User: My target is the bacterial enzyme D,D-heptose 1,7-bisphosphate phosphatase: MRRAVFLDRDGTINVDKGYVYRPEDLELLPGSAEGIRILNEAGFLVIVITNQAGIARGYYTEKDVQVFHEHLQNVLNAEGAHIDAFYYCPHHPEGLPPYNVECECRKPKPGLILRAQADWDIDLHSSWFVGDKSTDLAAAKAAGCMAILIGSDQYCFRAIKSVEGPVMVSTVLNAANLIINSK

My starting design is a 73-residue minibinder: DPRWDFVNLVVDEMLALTESGDIDAGRRALEALREAYERIAPQLSEEERRELERMYREFREELEEEARARRAR

The predicted pose of the binder on its target:
């Protein structure tokens, strides 16, 4: 079985500008590429798990998301990093047909994590989810993997250690360093 | 640390809502979450309060979405 680091996309890897789908709107957060490269070099699968309700709302298409992910991969590759797989949920109950469904893949449900687990033979108990929202933490908990919360730079809590709560760090780089040094 | 107790409570209530779809239970949870936040807020910095308020809003938004989804069935 493989170990993985699951990453939320918007607000974790790139700046969340609201319904980000155009390649020209991609803006990496500081430390994202370096953190991903560190995880790649440590032998983790690095997998994006993202809600893309803009598809359900008719703001953009699944093809737009695929093109955006291809662009994100190209930008990361230029920095010596890569994502092993991208998973997205196109659904929202208030969306347009055929996307206006209750699904198992929209976070906080763990469906995309479990799909990645099956596709890649992942050991979830030795894997991590890094995200900036409570829905990320809930999806991680439901799937049985460890979680790291991304906060603002003002909330860089590298000294915060909790056996009962999530670890909070400011960037994917900080999360990567914590993960590779964990016992 | 009461911050992490609050974060875990939000996560637990969000999971319960997702699993049950029980809107009335979710509304009671929302009120309990507000009360829990208010008990710890005087101990927090402004930035810490802002982060926890964001998590409270995320739960409220999920509850509203679930309520709307249930009506649409």
């Amino acid at each position: 079985m493989r170990r993985a680091v699951f990453l939320d996309r918007d607000g974790t890897i790139n700046v969340d500008k609201g319904y980000v789908y155009r390649p020209e709107d991609l803006e990496l957060l500081p430390g994202s590429a370096e953190g991903i490269r560190i995880l790649n070099e440590a032998g983790f699968l690095v997998i994006v798990i993202t809600n893309q309700a803009g598809i359900a709302r008719g703001y953009y298409t699944e093809k737009d998301v695929q093109v955006f992910h291809e662009h994100l991969q190209n930008v990361l590759n230029a920095e010596g990093a890569h994502i092993d797989a991208f998973y997205y949920c196109p659904h929202h109950p208030e969306g347009l047909p055929p996307y206006n469904v209750e699904c198992e893949c929209r976070k906080p449900k763990p469906g995309l994590i479990l799909r990645a687990q099956a596709d890649w033979d992942i050991d979830l108990h030795s894997s991590w989810f890094v995200g900036d929202k409570s829905t990320d933490l809930a999806a991680a908990k439901a799937a049985g993997c460890m979680a790291i919360l991304i906060g603002s730079d003002q909330y860089c809590f590298r000294a915060i250690k909790s056996v009962e709560g999530p670890v909070m760090v400011s960037t994917v780089l900080n999360a990567a360093n914590l993960i590779i040094n964990s016992k | 640390d009461p911050r992490w107790d609050f974060v875990n409570l939000v996560v637990d209530e969000m999971l319960a809502l997702t699993e049950s779809g029980d809107i009335d239970a979710g509304r009671r949870a929302l009120e309990a979450l507000r009360e829990a936040y208010e008990r710890i807020a005087p101990q927090l910095s402004e930035e810490e309060r802002r982060e926890l308020e964001r998590m409270y809003r995320e739960f409220r938004e999920e509850l509203e979405e679930e309520a709307r989804a249930r009506r649409a069935r």

How does it sit on the target?

Advisor: All structures and outcomes here are computed, not measured. On binder helix 1, Val11, Met14 and Leu15 gather around target Ala138, Asp12 pairs with target Lys141, and Trp4 lies against target Ile160, Pro166 and Met168. Binder helix 3 makes a more polar run of contacts, from target Tyr155 past Ser134 to His92 and Arg106. This design is the first baseline.

User: Consider p.Leu15Phe + p.Arg50Asp. Leu15 touches target Ala138, Lys141 and Ala142, while Arg50 on helix 3 has no stable partner. Does the pair raise, lower or preserve binding?

Advisor: It is predicted to lower it. Phe15 loses target Ala138, Asp50 finds no partner, and binder Glu62 leaves target Thr135. The ring may fit this shallow surface poorly, though either substitution could be responsible. The baseline stays.

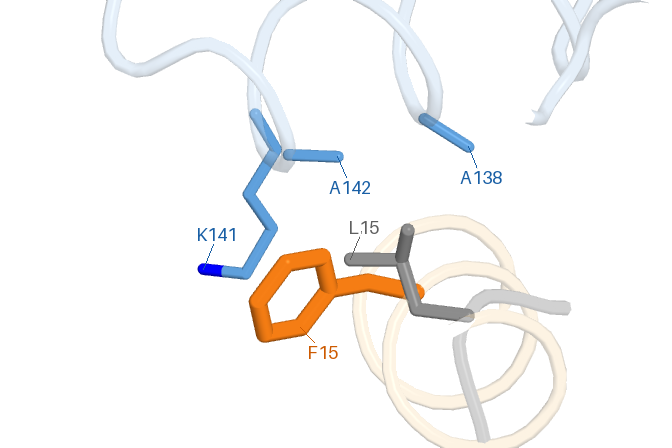
The p.Leu15Phe site, with the old side chain gray, the new one orange, and target Ala138, Lys141 and Ala142 blue. Here and below, any dashes link polar atoms that lie close in one sampled model; the text counts only contacts that most of the models share.

User: I'm thinking about p.Val10Leu + p.Glu47Asp. Val10 on helix 1 grazes target Ser134, and Glu47 on helix 3 rests against target Gln154. Worth it?

Advisor: Probably, yes. A gain in binding is predicted, and both substitutions enter the baseline. The contacts don't explain it: Leu10 still only grazes Ser134, the shorter Asp47 has no lasting contact, and binder Leu15 loses target Ala142.

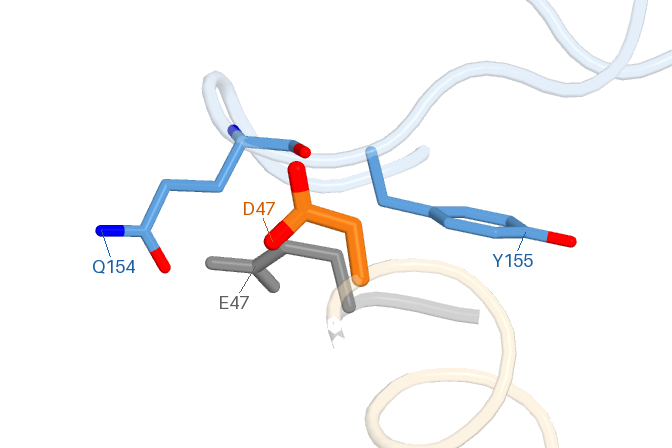
The p.Glu47Asp site beside target Gln154 and Tyr155.

User: Glu58 on helix 3 lies against target Lys133 and hydrogen-bonds to both the backbone and side chain of target Ser134. Predict the effect of p.Glu58Asn on complex formation.

Advisor: Complex formation is predicted to be strongly disfavoured, so Glu58 stays. Asn58 keeps only the backbone hydrogen bond. Shorter and uncharged, it probably cannot satisfy both groups on Ser134 while also lying beside the positive Lys133.

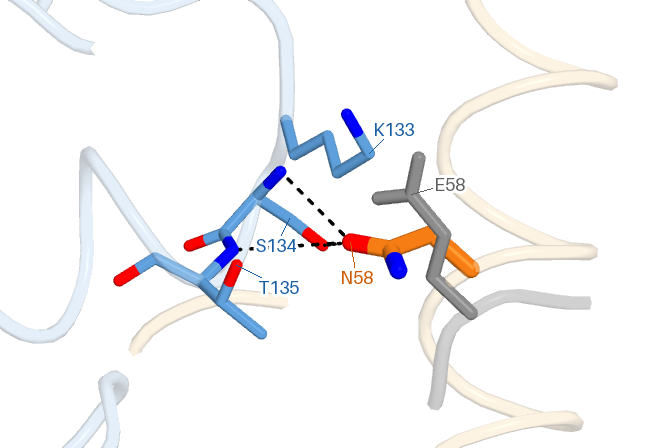
The p.Glu58Asn site with target Lys133, Ser134 and Thr135.

User: Further along that helix, Glu65 touches and hydrogen-bonds to target His92 and forms a salt bridge with target Arg106. Would ordering p.Glu65Asp give me a better binder?

Advisor: No, an equivalent one is expected, and the baseline holds. Asp65 keeps the hydrogen bond, but loses the packing and salt bridge and sits near the negative target Glu94. The bridge seems to contribute little, as is common for ion pairs exposed to water.

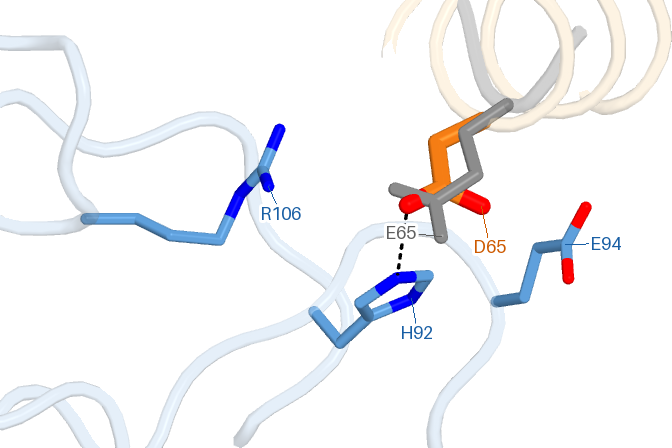
The p.Glu65Asp site with target His92, Glu94 and Arg106.

User: Val11 on helix 1 nestles against target Leu137, Ala138 and Lys141. Does p.Val11Trp bind more tightly than the baseline?

Advisor: No, predicted binding is far weaker, and Val11 stays. This design cannot be placed reliably on the target. The likely cause is size, since an indole ring needs much more room than valine occupies between these helices.

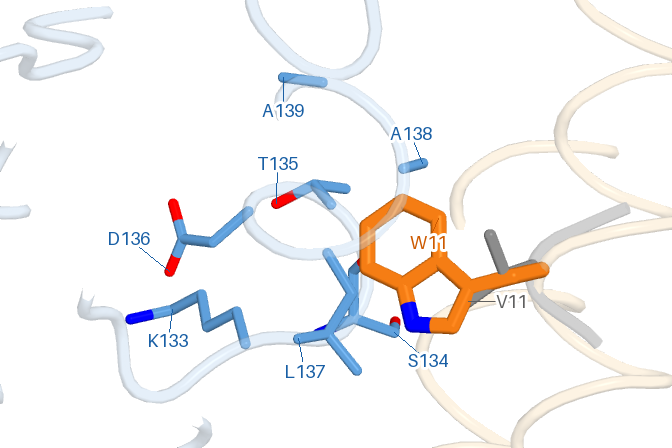
The p.Val11Trp design laid onto the baseline's pose, with target residues Lys133 through Ala139.

User: Consider p.Arg3Ile + p.Met14Thr on helix 1. Arg3 touches target Phe157 near the like-charged Arg158, and Met14 spans target Pro108, Ser134, Thr135 and Ala138. Does binding rise, fall or hold?

Advisor: It falls in the prediction, so neither is kept. Ile3 just brushes Arg158, and Thr14 reaches only Pro108 and Ala138. Binder Val7 and Leu10 settle against target Pro166 and Ser134 respectively, while binder Glu65 loses its salt bridge. Threonine may be too short, but its effect cannot be separated from that of Ile3.

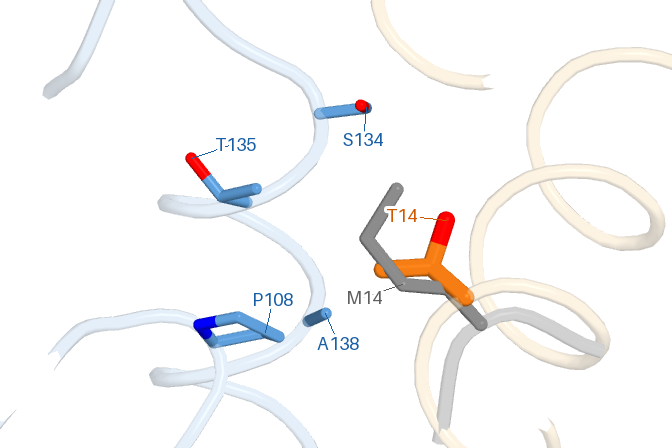
The p.Met14Thr site with target Pro108, Ser134, Thr135 and Ala138.

User: What about p.Arg3Asn alone, replacing that arginine beside target Phe157 and Arg158? Worth it?

Advisor: Probably not; binding is predicted to fall sharply, and Arg3 stays. No dependable bound arrangement emerges, even though a possible charge repulsion is gone. Arginine's long stem against Phe157 may matter more than the repulsion, but that is tentative.

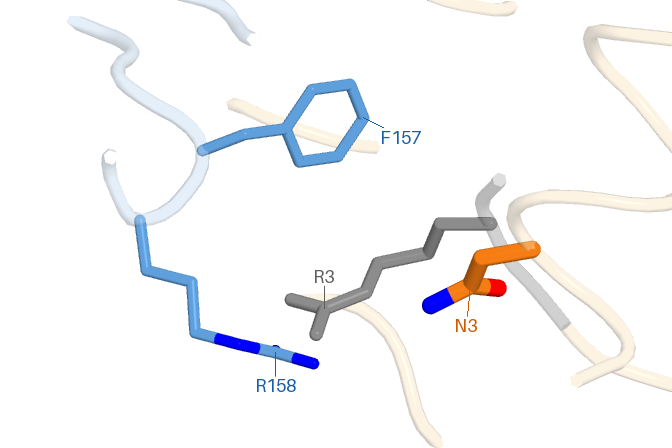
The p.Arg3Asn design laid onto the baseline's pose, with target Phe157 and Arg158.

User: Binder Leu15 now touches target Ala138 and Lys141. Predict how p.Leu15Met affects complex formation.

Advisor: It is predicted to be disfavoured, so Leu15 remains. Met15 keeps both contacts and adds target Ala142, and binder Val7 gains target Pro166, so the contacts don't account for the loss. Possibly the more flexible methionine costs more to hold in place.

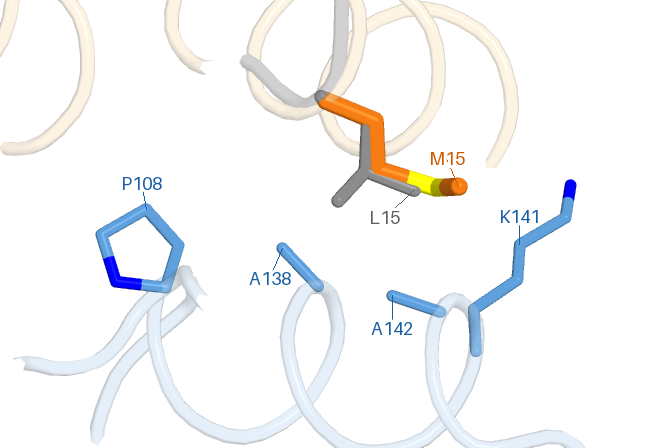
The p.Leu15Met site with target Pro108, Ala138, Lys141 and Ala142.

User: Back to binder Glu65, the partner of target His92 and Arg106. Would p.Glu65Gln give me a better binder than I have now?

Advisor: No, it is modelled as equivalent, and Glu65 stays. Gln65 preserves the His92 contacts and trades the Arg106 salt bridge for a hydrogen bond, while binder Glu51 loses a hydrogen bond to target Ser152. Negative charge looks optional here, and all three residues hydrogen-bond to His92.

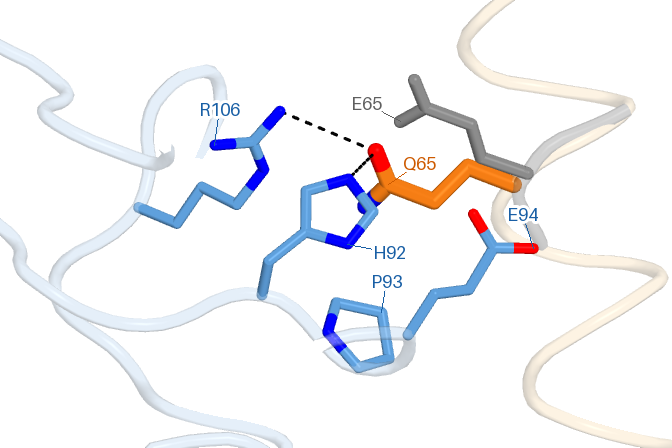
The p.Glu65Gln site with target His92, Pro93, Glu94 and Arg106.

User: Binder Met14 lies among target Pro108, Ser134, Thr135 and Ala138. Does p.Met14His bind the target more tightly than the baseline?

Advisor: No, computed binding is much weaker, with no trustworthy placement on the target. Met14 is retained. A rigid, polar ring probably cannot follow this surface as methionine does. A need for a long nonpolar chain would also fit the design containing Thr14.

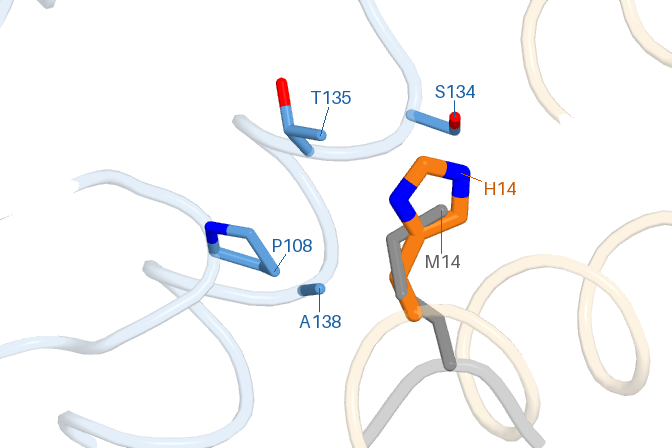
The p.Met14His site with target Pro108, Ser134, Thr135 and Ala138.

User: Consider p.Val11Met, at the valine facing target Leu137, Ala138 and Lys141. Does it raise, lower or preserve binding?

Advisor: It lowers predicted binding, leaving the baseline as it is. Met11 keeps those neighbours and reaches target Pro166. Binder Val7, Leu15 and Glu51 also gain target Pro166, Ala142 and Cys156 respectively. More contact need not mean a better fit: taken with tryptophan, this suggests the position suits a compact side chain.

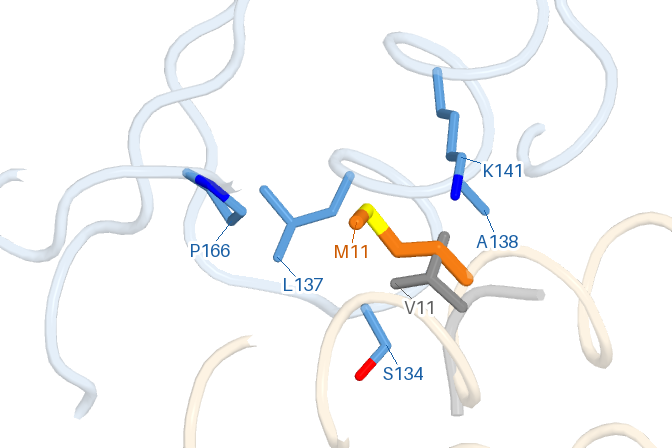
The p.Val11Met site with target Leu137, Ala138, Lys141 and Pro166.

User: I'm thinking about p.Glu48Trp, early in helix 3, where the glutamate leans on target Tyr155. Worth it?

Advisor: Probably, yes. Stronger binding is predicted, and Trp48 joins the baseline. It lies against target Met168 instead of Tyr155, and binder Glu51 now touches Met168 too. The broad aromatic ring plausibly shields this nonpolar side chain from water.

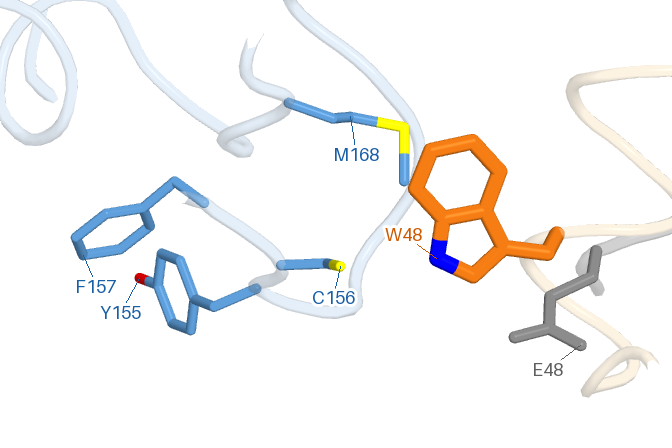
The p.Glu48Trp site with target Tyr155, Cys156, Phe157 and Met168.

User: Arg54 on helix 3 hydrogen-bonds to the backbone of target Asp132, and Arg73 at the binder's tail pairs with target Glu102. Predict complex formation for p.Arg54Val + p.Arg73Lys.

Advisor: It is predicted to be disfavoured, so both arginines stay. Neither replacement holds a contact, and binder Leu15 loses target Lys141. Valine's side chain cannot donate a hydrogen bond, and lysine has less reach than arginine. Either could contribute.

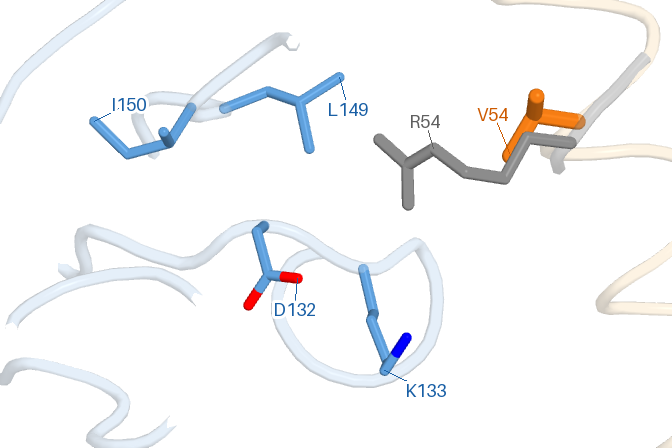
The p.Arg54Val site with target Asp132, Lys133, Leu149 and Ile150.

User: Glu51 on helix 3 touches target Gly151 and Met168 and hydrogen-bonds to the backbone of target Ser152. Would ordering p.Glu51Val give me a better binder?

Advisor: Yes, a better one is predicted, and it becomes the baseline. Val51 sits against target Tyr155 and Met168, and its backbone hydrogen-bonds to Tyr155. Taking a charge off this largely nonpolar patch probably outweighs the lost bond to Ser152.

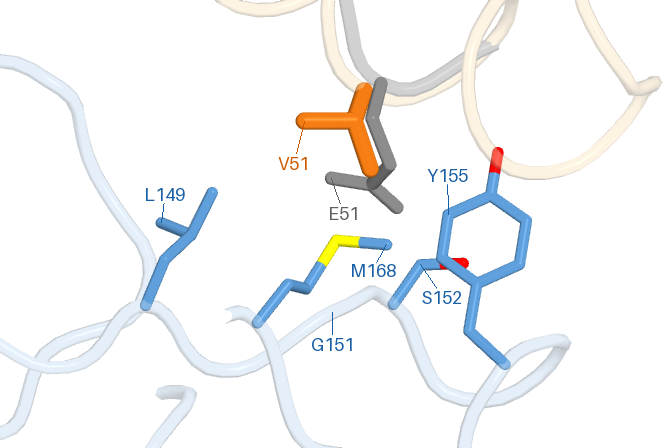
The p.Glu51Val site with target Gly151, Ser152, Tyr155 and Met168.

User: Glu62 on helix 3 only skims target Pro108. Does p.Glu62Leu bind more tightly than the baseline?

Advisor: Yes, tighter binding is predicted, and Leu62 is carried forward. It too only skims Pro108, so the contacts offer no explanation. Leucine may be easier than a carboxylate to strip of water beside the proline.

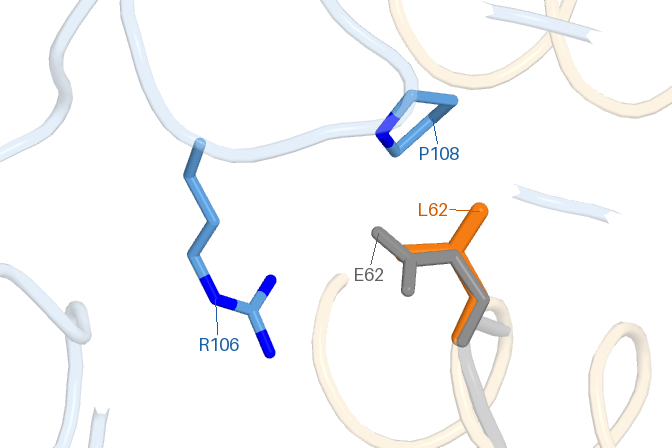
The p.Glu62Leu site with target Arg106 and Pro108.

User: Consider p.Arg50Tyr + p.Val51Ile. In this baseline, Arg50 forms a salt bridge with target Asp153, and Val51 touches target Met168. Does binding rise, fall or hold?

Advisor: It is expected to hold, so the baseline is unchanged. Tyr50 exchanges the bridge for contact with target Tyr155, Ile51 keeps Met168 and adds target Phe157, and binder Arg54 gains a salt bridge to target Asp132. These gains and losses may cancel.

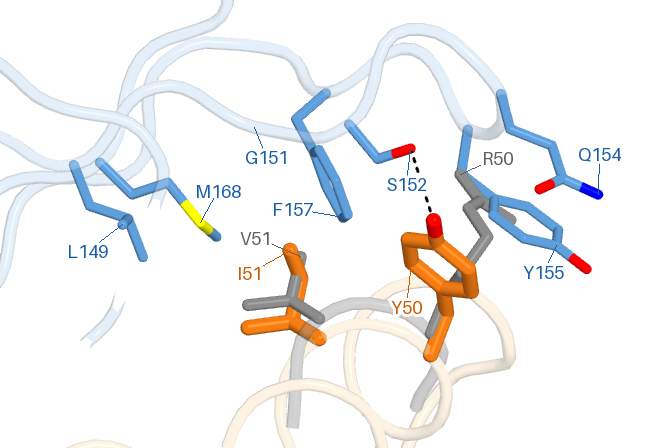
The p.Arg50Tyr + p.Val51Ile sites with nearby target residues including Tyr155, Phe157 and Met168.

User: Which design ranks best overall?

Advisor: The one carrying p.Val10Leu + p.Glu47Asp + p.Glu48Trp + p.Glu51Val + p.Glu62Leu. It is predicted to bind far better than the start, with a confidently modelled interface.

Its sequence is: DPRWDFVNLLVDEMLALTESGDIDAGRRALEALREAYERIAPQLSEDWRRVLERMYREFRELLEEEARARRAR

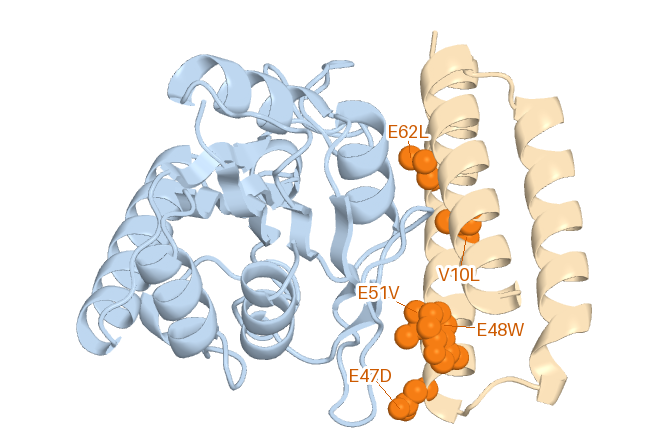
The whole final complex, with the target pale blue, the binder pale orange and side chains that differ from the start as orange spheres.

User: What does this target want from a binder?

Advisor: On helix 1, the predictions favour nonpolar side chains of particular sizes around target Ala138: compact Val11, long Met14 and Leu15. They also favour keeping Arg3. Binder Trp4 and Asp12 retain contacts with target Met168 and Lys141 respectively, though no substitution tests them.

On helix 3, they favour nonpolar Trp48 and Val51 against target Met168, Leu62 near target Pro108, and Glu58 hydrogen-bonding to target Ser134. Support for binder Arg54, Leu10 and Asp47 comes only from paired substitutions. Binder position 65 accepts glutamate, aspartate or glutamine.

They argue against larger residues at binder position 11, histidine at 14, methionine at 15 and asparagine at 3 or 58, and against judging a design by added contacts alone.